Side-chain swaps in an antibody Fv directed at a Clostridia Dabb family protein

The target, a Dabb family protein from Clostridia: MVKHIILWKLKEEYNTDEVKNGIKEGLEGLMGNIPGLLEISVQTEKLESSTADVMLYSVFEDEAALRGYAVHPSHVEVANSKVRPFTESRYCMDFSE

The starting Fv, its heavy (HC) and light (LC) chains each numbered sequentially: VH: DVQLQESGPGLVKPSQSLSLTCSVTGYSSTDGYLESWIRQFPGNKLEWMGYIWNDGYTDFNPSLKSRFSITRDTSKNQFFLKLNSVTTEDTATYYCTRLELGNTIKEFWGQGTSVTVSS VL: DIQLTQTTSSLSASLGDRVTISCRASQDIKGYLNWYQQKPDGTVKLLIYYTSYLLSGVPSRFTASGSGRDYSLAISNLEQEDIATYFCQQLYSTPLTFGGGTKLEIK

In silico complex, binder last:
Amino acid sequence: MVKHIILWKLKEEYNTDEVKNGIKEGLEGLMGNIPGLLEISVQTEKLESSTADVMLYSVFEDEAALRGYAVHPSHVEVANSKVRPFTESRYCMDFSE
Amino acid sequence: DVQLQESGPGLVKPSQSLSLTCSVTGYSSTDGYLESWIRQFPGNKLEWMGYIWNDGYTDFNPSLKSRFSITRDTSKNQFFLKLNSVTTEDTATYYCTRLELGNTIKEFWGQGTSVTVSS
Amino acid sequence: DIQLTQTTSSLSASLGDRVTISCRASQDIKGYLNWYQQKPDGTVKLLIYYTSYLLSGVPSRFTASGSGRDYSLAISNLEQEDIATYFCQQLYSTPLTFGGGTKLEIK
């Protein structure tokens, strides 16, 4: 299994519940549409000690499924409409277990 | 719109290195894209050679092994092919491509450049 | 490596016809299949992304479908501008291999 973790910091003017909920609903809604996607959740509630604003946690069958996700049109649509316009920085950690 | 143009020598001697440049002009997204080299042999067979993503991740066709590399100069909007130790079997038309994974998915191809490997 | 087979290398049809071009993968590619058009002058254009996703500017007479190992491109109401060679490419696993092509001619 391969895990795909993303931490985003939102642009200051877009650090709102509306934007966070849009990211959560958009990305979590990919479940069942992406080949090999086993689990997806977006964390928008954070403790004050957090330096990021939103976290993606996702699990894929294998690395091929993760690569396919990157180019899948459903993911591309969500990324461009719900995520990229509102994010300032992105850190990604991919690992297998 | 984005335009791609291949440039480099049209004739290379066996055992030498082939170097090609792809120049990218026009509006281009920095968010999600990948740039590739693809070649077409005599007889029309297409071969994917490799790609480089916007974050620098690369992967290459195993058939090319360590002979092949992709590099780039983002300040000039260029990416490069280097193919070492060429033989007559590397004679082909070489295309550069760019897939943009933006709001509208688009893929751009250069016109292709013919490369002959001959003594 | 994943092989893509386009069993028909050449196709001849009349203006206004409907043709179907097939592509079969050596394994399940989970819908990660593109279709390309290469004109006689060498110009290449992406027509279909991920099984059936029609790119902007491509005429609606182009359609595509498939799943698993089997994919097809259909062109209805053939026009003179459709004279080209059509290639499939899989995006499931590197190397991102191409089919051998199907040359379409208008008789």

All structures and binding effects were computed rather than measured, and may be mistaken.

1. The first swap, LC Y50L, replaced a tyrosine in CDR-L2 that hydrogen-bonded to the target's His72 and lay against His72 and Pro73. Judged against the starting baseline, it conferred diminished predicted binding and was dropped. Leucine kept the packing but could not hydrogen-bond, and LC Tyr53 lost contact with Pro73. Hydrophobic bulk alone appeared insufficient here.

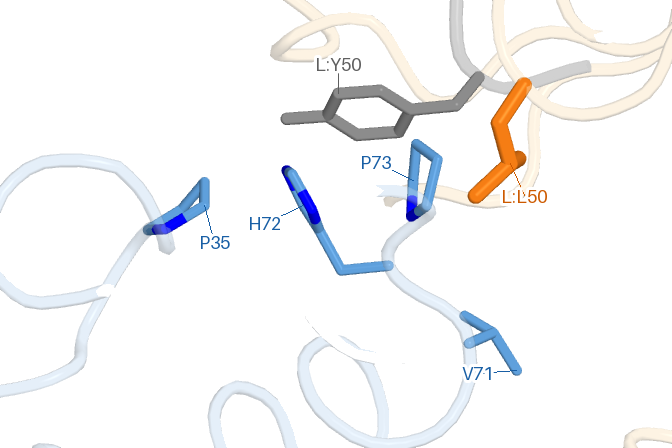
LC Y50L near target Pro35, Val71, His72 and Pro73, with the old side chain gray, the new one orange and target residues blue. Dashes in these pictures mark polar contacts in a single prediction; some don't hold up in repeat predictions, and the text doesn't count them.

2. HC Y57F removed the hydroxyl from a CDR-H2 tyrosine that both hydrogen-bonded to and packed against target Arg67. Predicted binding held steady, and the baseline stood. Phenylalanine retained the packing without the bond, suggesting that the ring supplied most of this residue's contribution.

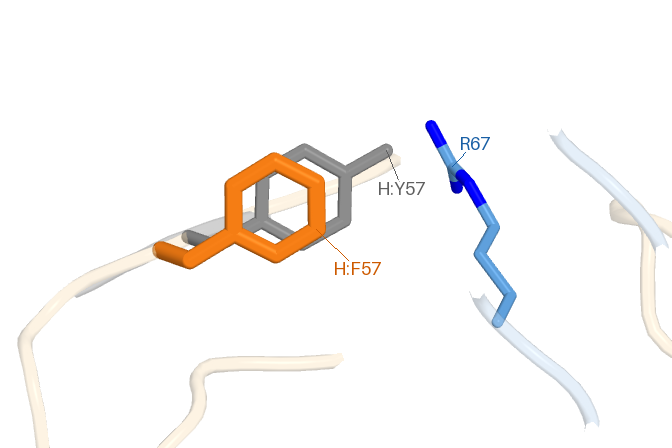
HC Y57F beside target Arg67.

3. LC K30R exchanged a CDR-L1 lysine that rested on target Pro35. The mutant improved predicted binding and became the baseline. Arginine kept that contact and added a salt bridge to target Glu61, probably because its longer, forked side chain could reach the carboxylate.

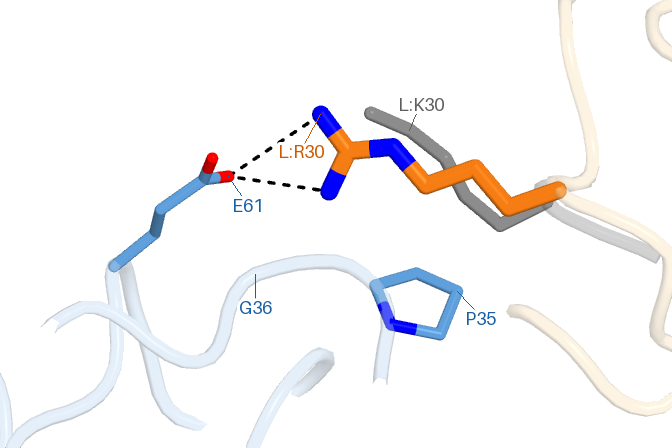
LC K30R with target Pro35, Gly36 and Glu61.

4. LC Y32L replaced a CDR-L1 tyrosine that nestled among target Pro35, Gly68, Val71 and His72 and hydrogen-bonded to the Gly68 backbone. Modelled binding suffered severely, and the swap was discarded. Leucine packed only against Gly68, while HC Ile105 lost target Val76. A shorter, nonpolar side chain apparently could not span the site.

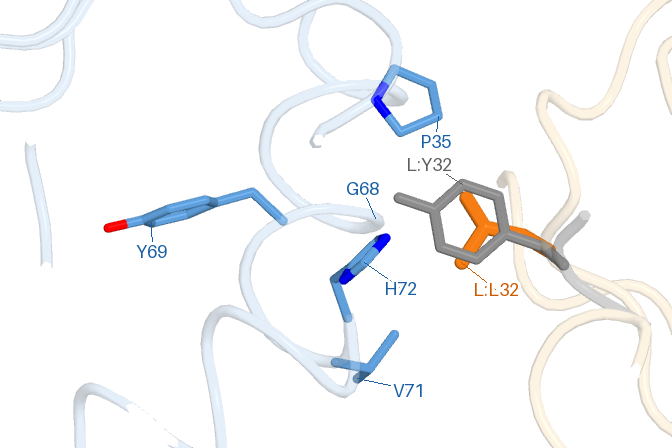
LC Y32L among target Pro35, Gly68, Tyr69, Val71 and His72.

5. LC Y32Q placed a polar amide at the same tyrosine's site around target Gly68. Against the baseline, it conferred greatly diminished predicted binding and was rejected. Glutamine merely grazed target Ala64 and Gly68, and LC Tyr50 lost its bond to His72. A new salt bridge from LC Arg30 to target Asp62 did not compensate. Polarity without the ring's reach and surface seemed inadequate.

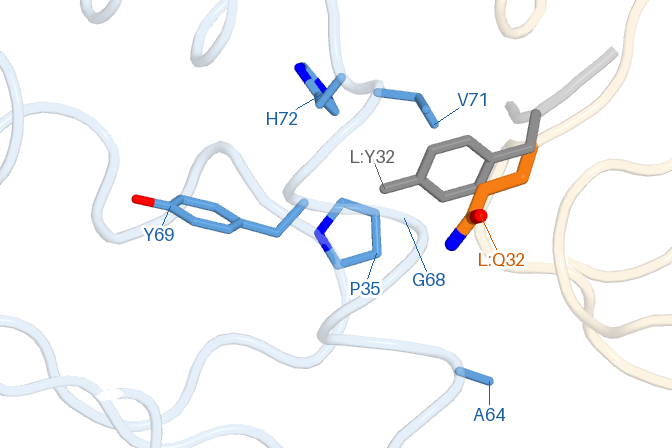
LC Y32Q with target Pro35, Ala64, Gly68, Tyr69, Val71 and His72.

6. This mutant combined HC G102A, HC I105G and LC Y32F. In CDR-H3, the HC Gly102 backbone had bonded to target Asn80 and HC Ile105 had packed on Val76, while LC Tyr32 had occupied the Gly68 site. Predicted binding deteriorated sharply, and no swap was kept. HC Ala102 preserved its bond, but HC Leu101 lost its own to Asn80. HC Gly105 made no lasting contact, and LC Phe32 held only Pro35. The hydroxyl may have seated the tyrosine ring, although no swap could be blamed individually.

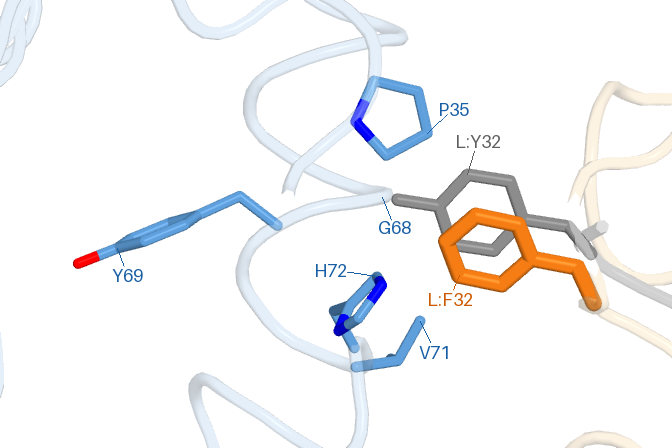
LC Y32F with target Pro35, Gly68, Tyr69, Val71 and His72.

7. HC G32L added a side chain to a CDR-H1 position that only brushed target Arg84. The mutant improved on the baseline's predicted binding and replaced it. Leucine packed against Arg84, and HC Asp31 gained a salt bridge to that arginine, although HC Ile105 slipped off Val76. The added bulk plausibly filled a gap and steadied the arginine.

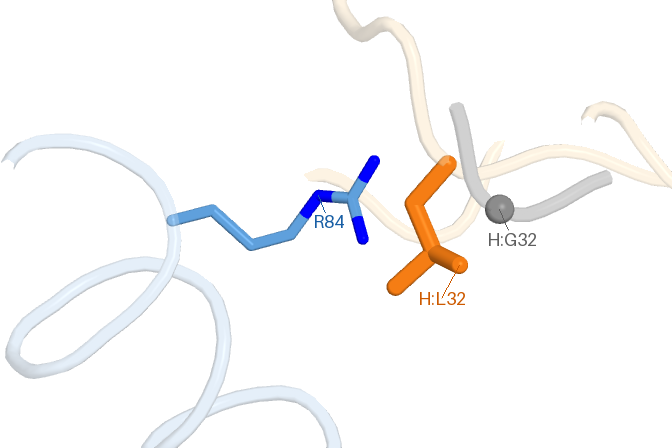
HC G32L beside target Arg84.

8. HC Y57F was revisited in this baseline, where the tyrosine lay against target Arg67 without a hydrogen bond. Computed binding was essentially unaffected, so tyrosine stayed. Phenylalanine packed on the same residue, and HC Ile105 regained Val76. The hydroxyl again appeared dispensable.

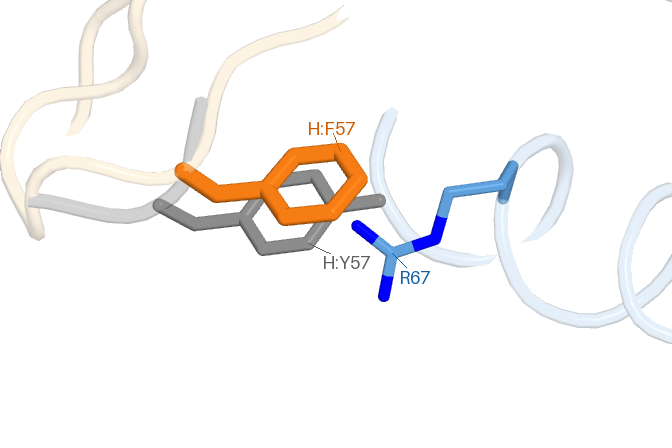
HC Y57F next to target Arg67.

9. LC Y50W enlarged the residue that bonded to target His72 and packed on His72 and Pro73. Relative to the baseline, it conferred much poorer predicted binding and was set aside. Tryptophan spread onto target Pro35, Gly68 and Val71 but made no bond to His72. Meanwhile, LC Tyr32 lost its Gly68 bond and its packing on Val71 and His72. The indole seemed to gain surface by displacing a better-fitting neighbor.

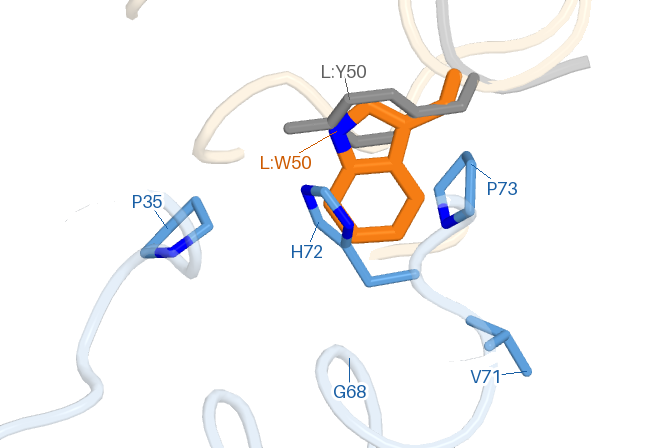
LC Y50W with target Pro35, Gly68, Val71, His72 and Pro73.

10. LC L91W replaced a CDR-L3 leucine that scarcely reached target Val71. Predicted binding fell far below the baseline, which was retained. Tryptophan packed on Val71, but LC Tyr32 lost both that residue and its Gly68 bond, and HC Trp53 lost target Ala70. Crowding was the likely cause.

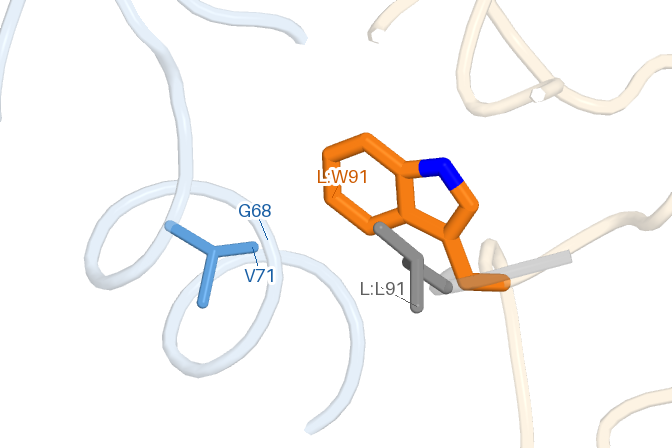
LC L91W near target Gly68 and Val71.

11. HC L101F altered a CDR-H3 leucine that packed on target Val76 and bonded through its backbone to Asn80. The mutant greatly reduced predicted binding and was not pursued. Phenylalanine kept both interactions and added Val71, while HC Trp53 lost Ala70. The ring may have fitted poorly, but these contacts did not explain so large a decline.

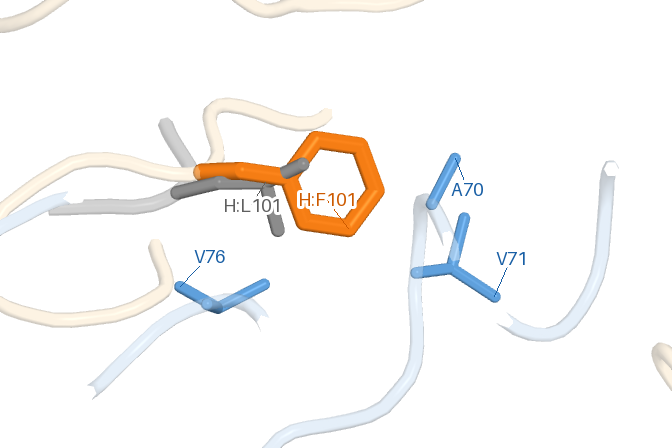
HC L101F with target Ala70, Val71 and Val76.

12. HC L32Y, HC D55Q and LC L91Y were introduced together. HC Leu32 had packed on target Arg84, while HC Asp55 in CDR-H2 had grazed Arg90 and LC Leu91 had grazed Val71. Modelled binding suffered, and the baseline remained. HC Tyr32 kept Arg84 and bonded to the target's Ala70 backbone, HC Gln55 made no stable contact, and HC Tyr57 lost Arg67. LC Tyr91 packed on Val71, while LC Tyr32 lost Val71 and its Gly68 bond. This resembled the crowding in mutant 10, though the swaps' effects were confounded.

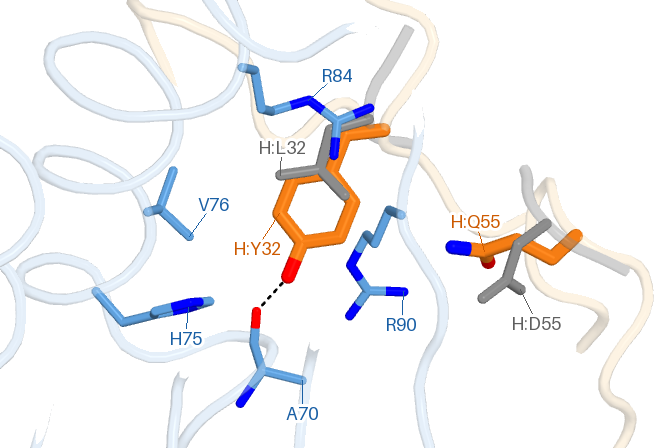
HC L32Y and HC D55Q with target Ala70, His75, Val76, Arg84 and Arg90.

13. HC L32Y alone replaced the leucine resting on target Arg84. Judged against the baseline, it conferred improved predicted binding and was carried forward. Tyrosine maintained that packing and hydrogen-bonded to the Ala70 backbone, and HC Ile105 returned to Val76. Its length and polar tip probably let it bridge the Arg84 loop and the helix bearing Ala70. The preceding decline therefore likely arose from HC D55Q, LC L91Y or both.

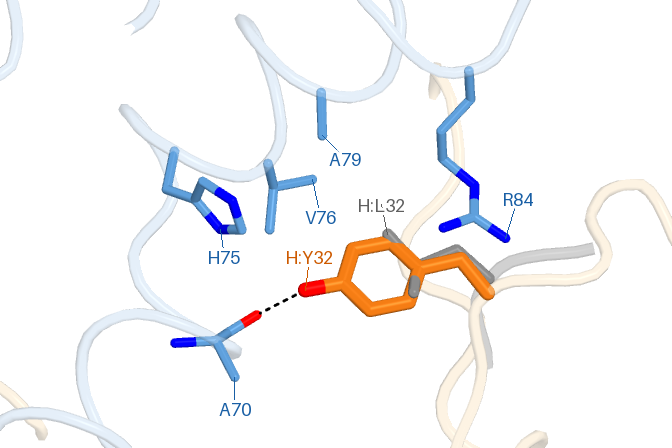
HC L32Y with target Ala70, His75, Val76, Ala79 and Arg84.

14. HC L101G removed the side chain that lay on target Val76, at a position whose backbone bonded to Asn80. Predicted binding deteriorated drastically, and leucine was retained. No reliable bound arrangement emerged, so contacts could not be assigned. Lost packing or a more flexible loop may have contributed. Together with mutant 11, this suggested a narrow tolerance for size and shape.

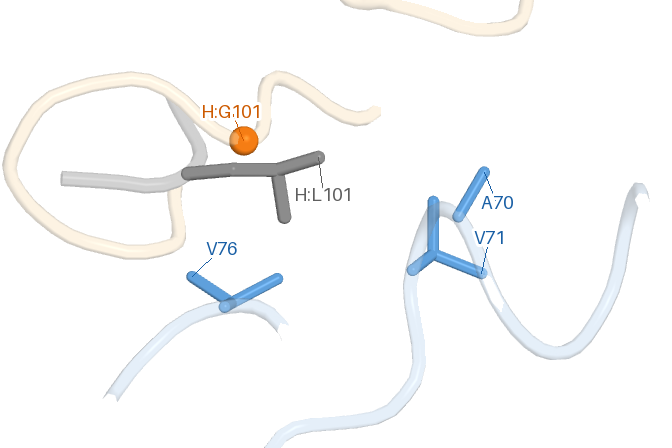
HC L101G near target Ala70, Val71 and Val76.

15. HC N54D, LC G31K and LC Y53M were combined. HC Asn54 in CDR-H2 had just reached target Arg84, LC Gly31 in CDR-L1 had made no steady contact, and LC Tyr53 in CDR-L2 had packed on Pro73. The mutant improved predicted binding and became the baseline. HC Asp54 formed a salt bridge with Arg84, LC Lys31 found no lasting partner, and LC Met53 kept Pro73. HC Asp55 also paired with Arg90, and HC Tyr32 gained Val76 and Ala79. Better charge matching was a plausible reason, although no swap was isolated.

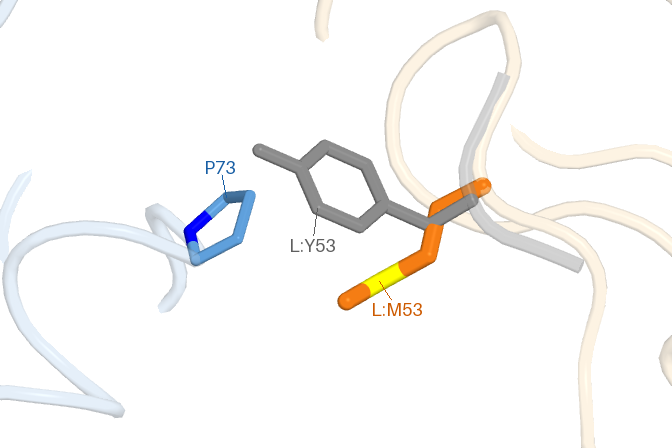
LC Y53M beside target Pro73.

Mutant 15 was the best design overall, with a confidently modelled interface and far better predicted binding than the start. It carried HC G32Y (by way of leucine), HC N54D, LC K30R, LC G31K and LC Y53M.

Its sequence: VH: DVQLQESGPGLVKPSQSLSLTCSVTGYSSTDYYLESWIRQFPGNKLEWMGYIWDDGYTDFNPSLKSRFSITRDTSKNQFFLKLNSVTTEDTATYYCTRLELGNTIKEFWGQGTSVTVSS VL: DIQLTQTTSSLSASLGDRVTISCRASQDIRKYLNWYQQKPDGTVKLLIYYTSMLLSGVPSRFTASGSGRDYSLAISNLEQEDIATYFCQQLYSTPLTFGGGTKLEIK

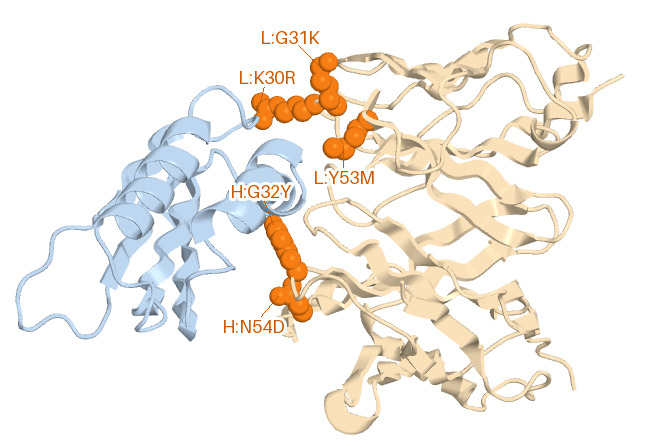
The final complex, with the target pale blue, the binder pale orange and side chains differing from the start as orange spheres.

For this target, the predictions favored a closely fitted core along the stretch from Gly68 to Asn80. Tyrosine was preferred at LC 32, for the Gly68 backbone and surrounding residues, and at LC 50, for His72. Leucine suited HC 101 against Val76, with the loop's backbone bonding to Asn80. Tyrosine at HC 32 linked Ala70 and His75 to Arg84, while HC Trp53, never varied, covered Ala70 and Val71.

Around this core, the predictions favored complementary charges: arginine at LC 30 for target Glu61 and, less certainly, aspartates at HC 31, 54 and 55 for Arg84 and Arg90. Either tyrosine or phenylalanine served at HC 57, and methionine appeared tolerated at LC 53. The predictions disfavored replacing LC Tyr32 or LC Tyr50, shrinking or enlarging HC Leu101, and placing bulky rings at LC 91, where added contact came at the expense of LC Tyr32.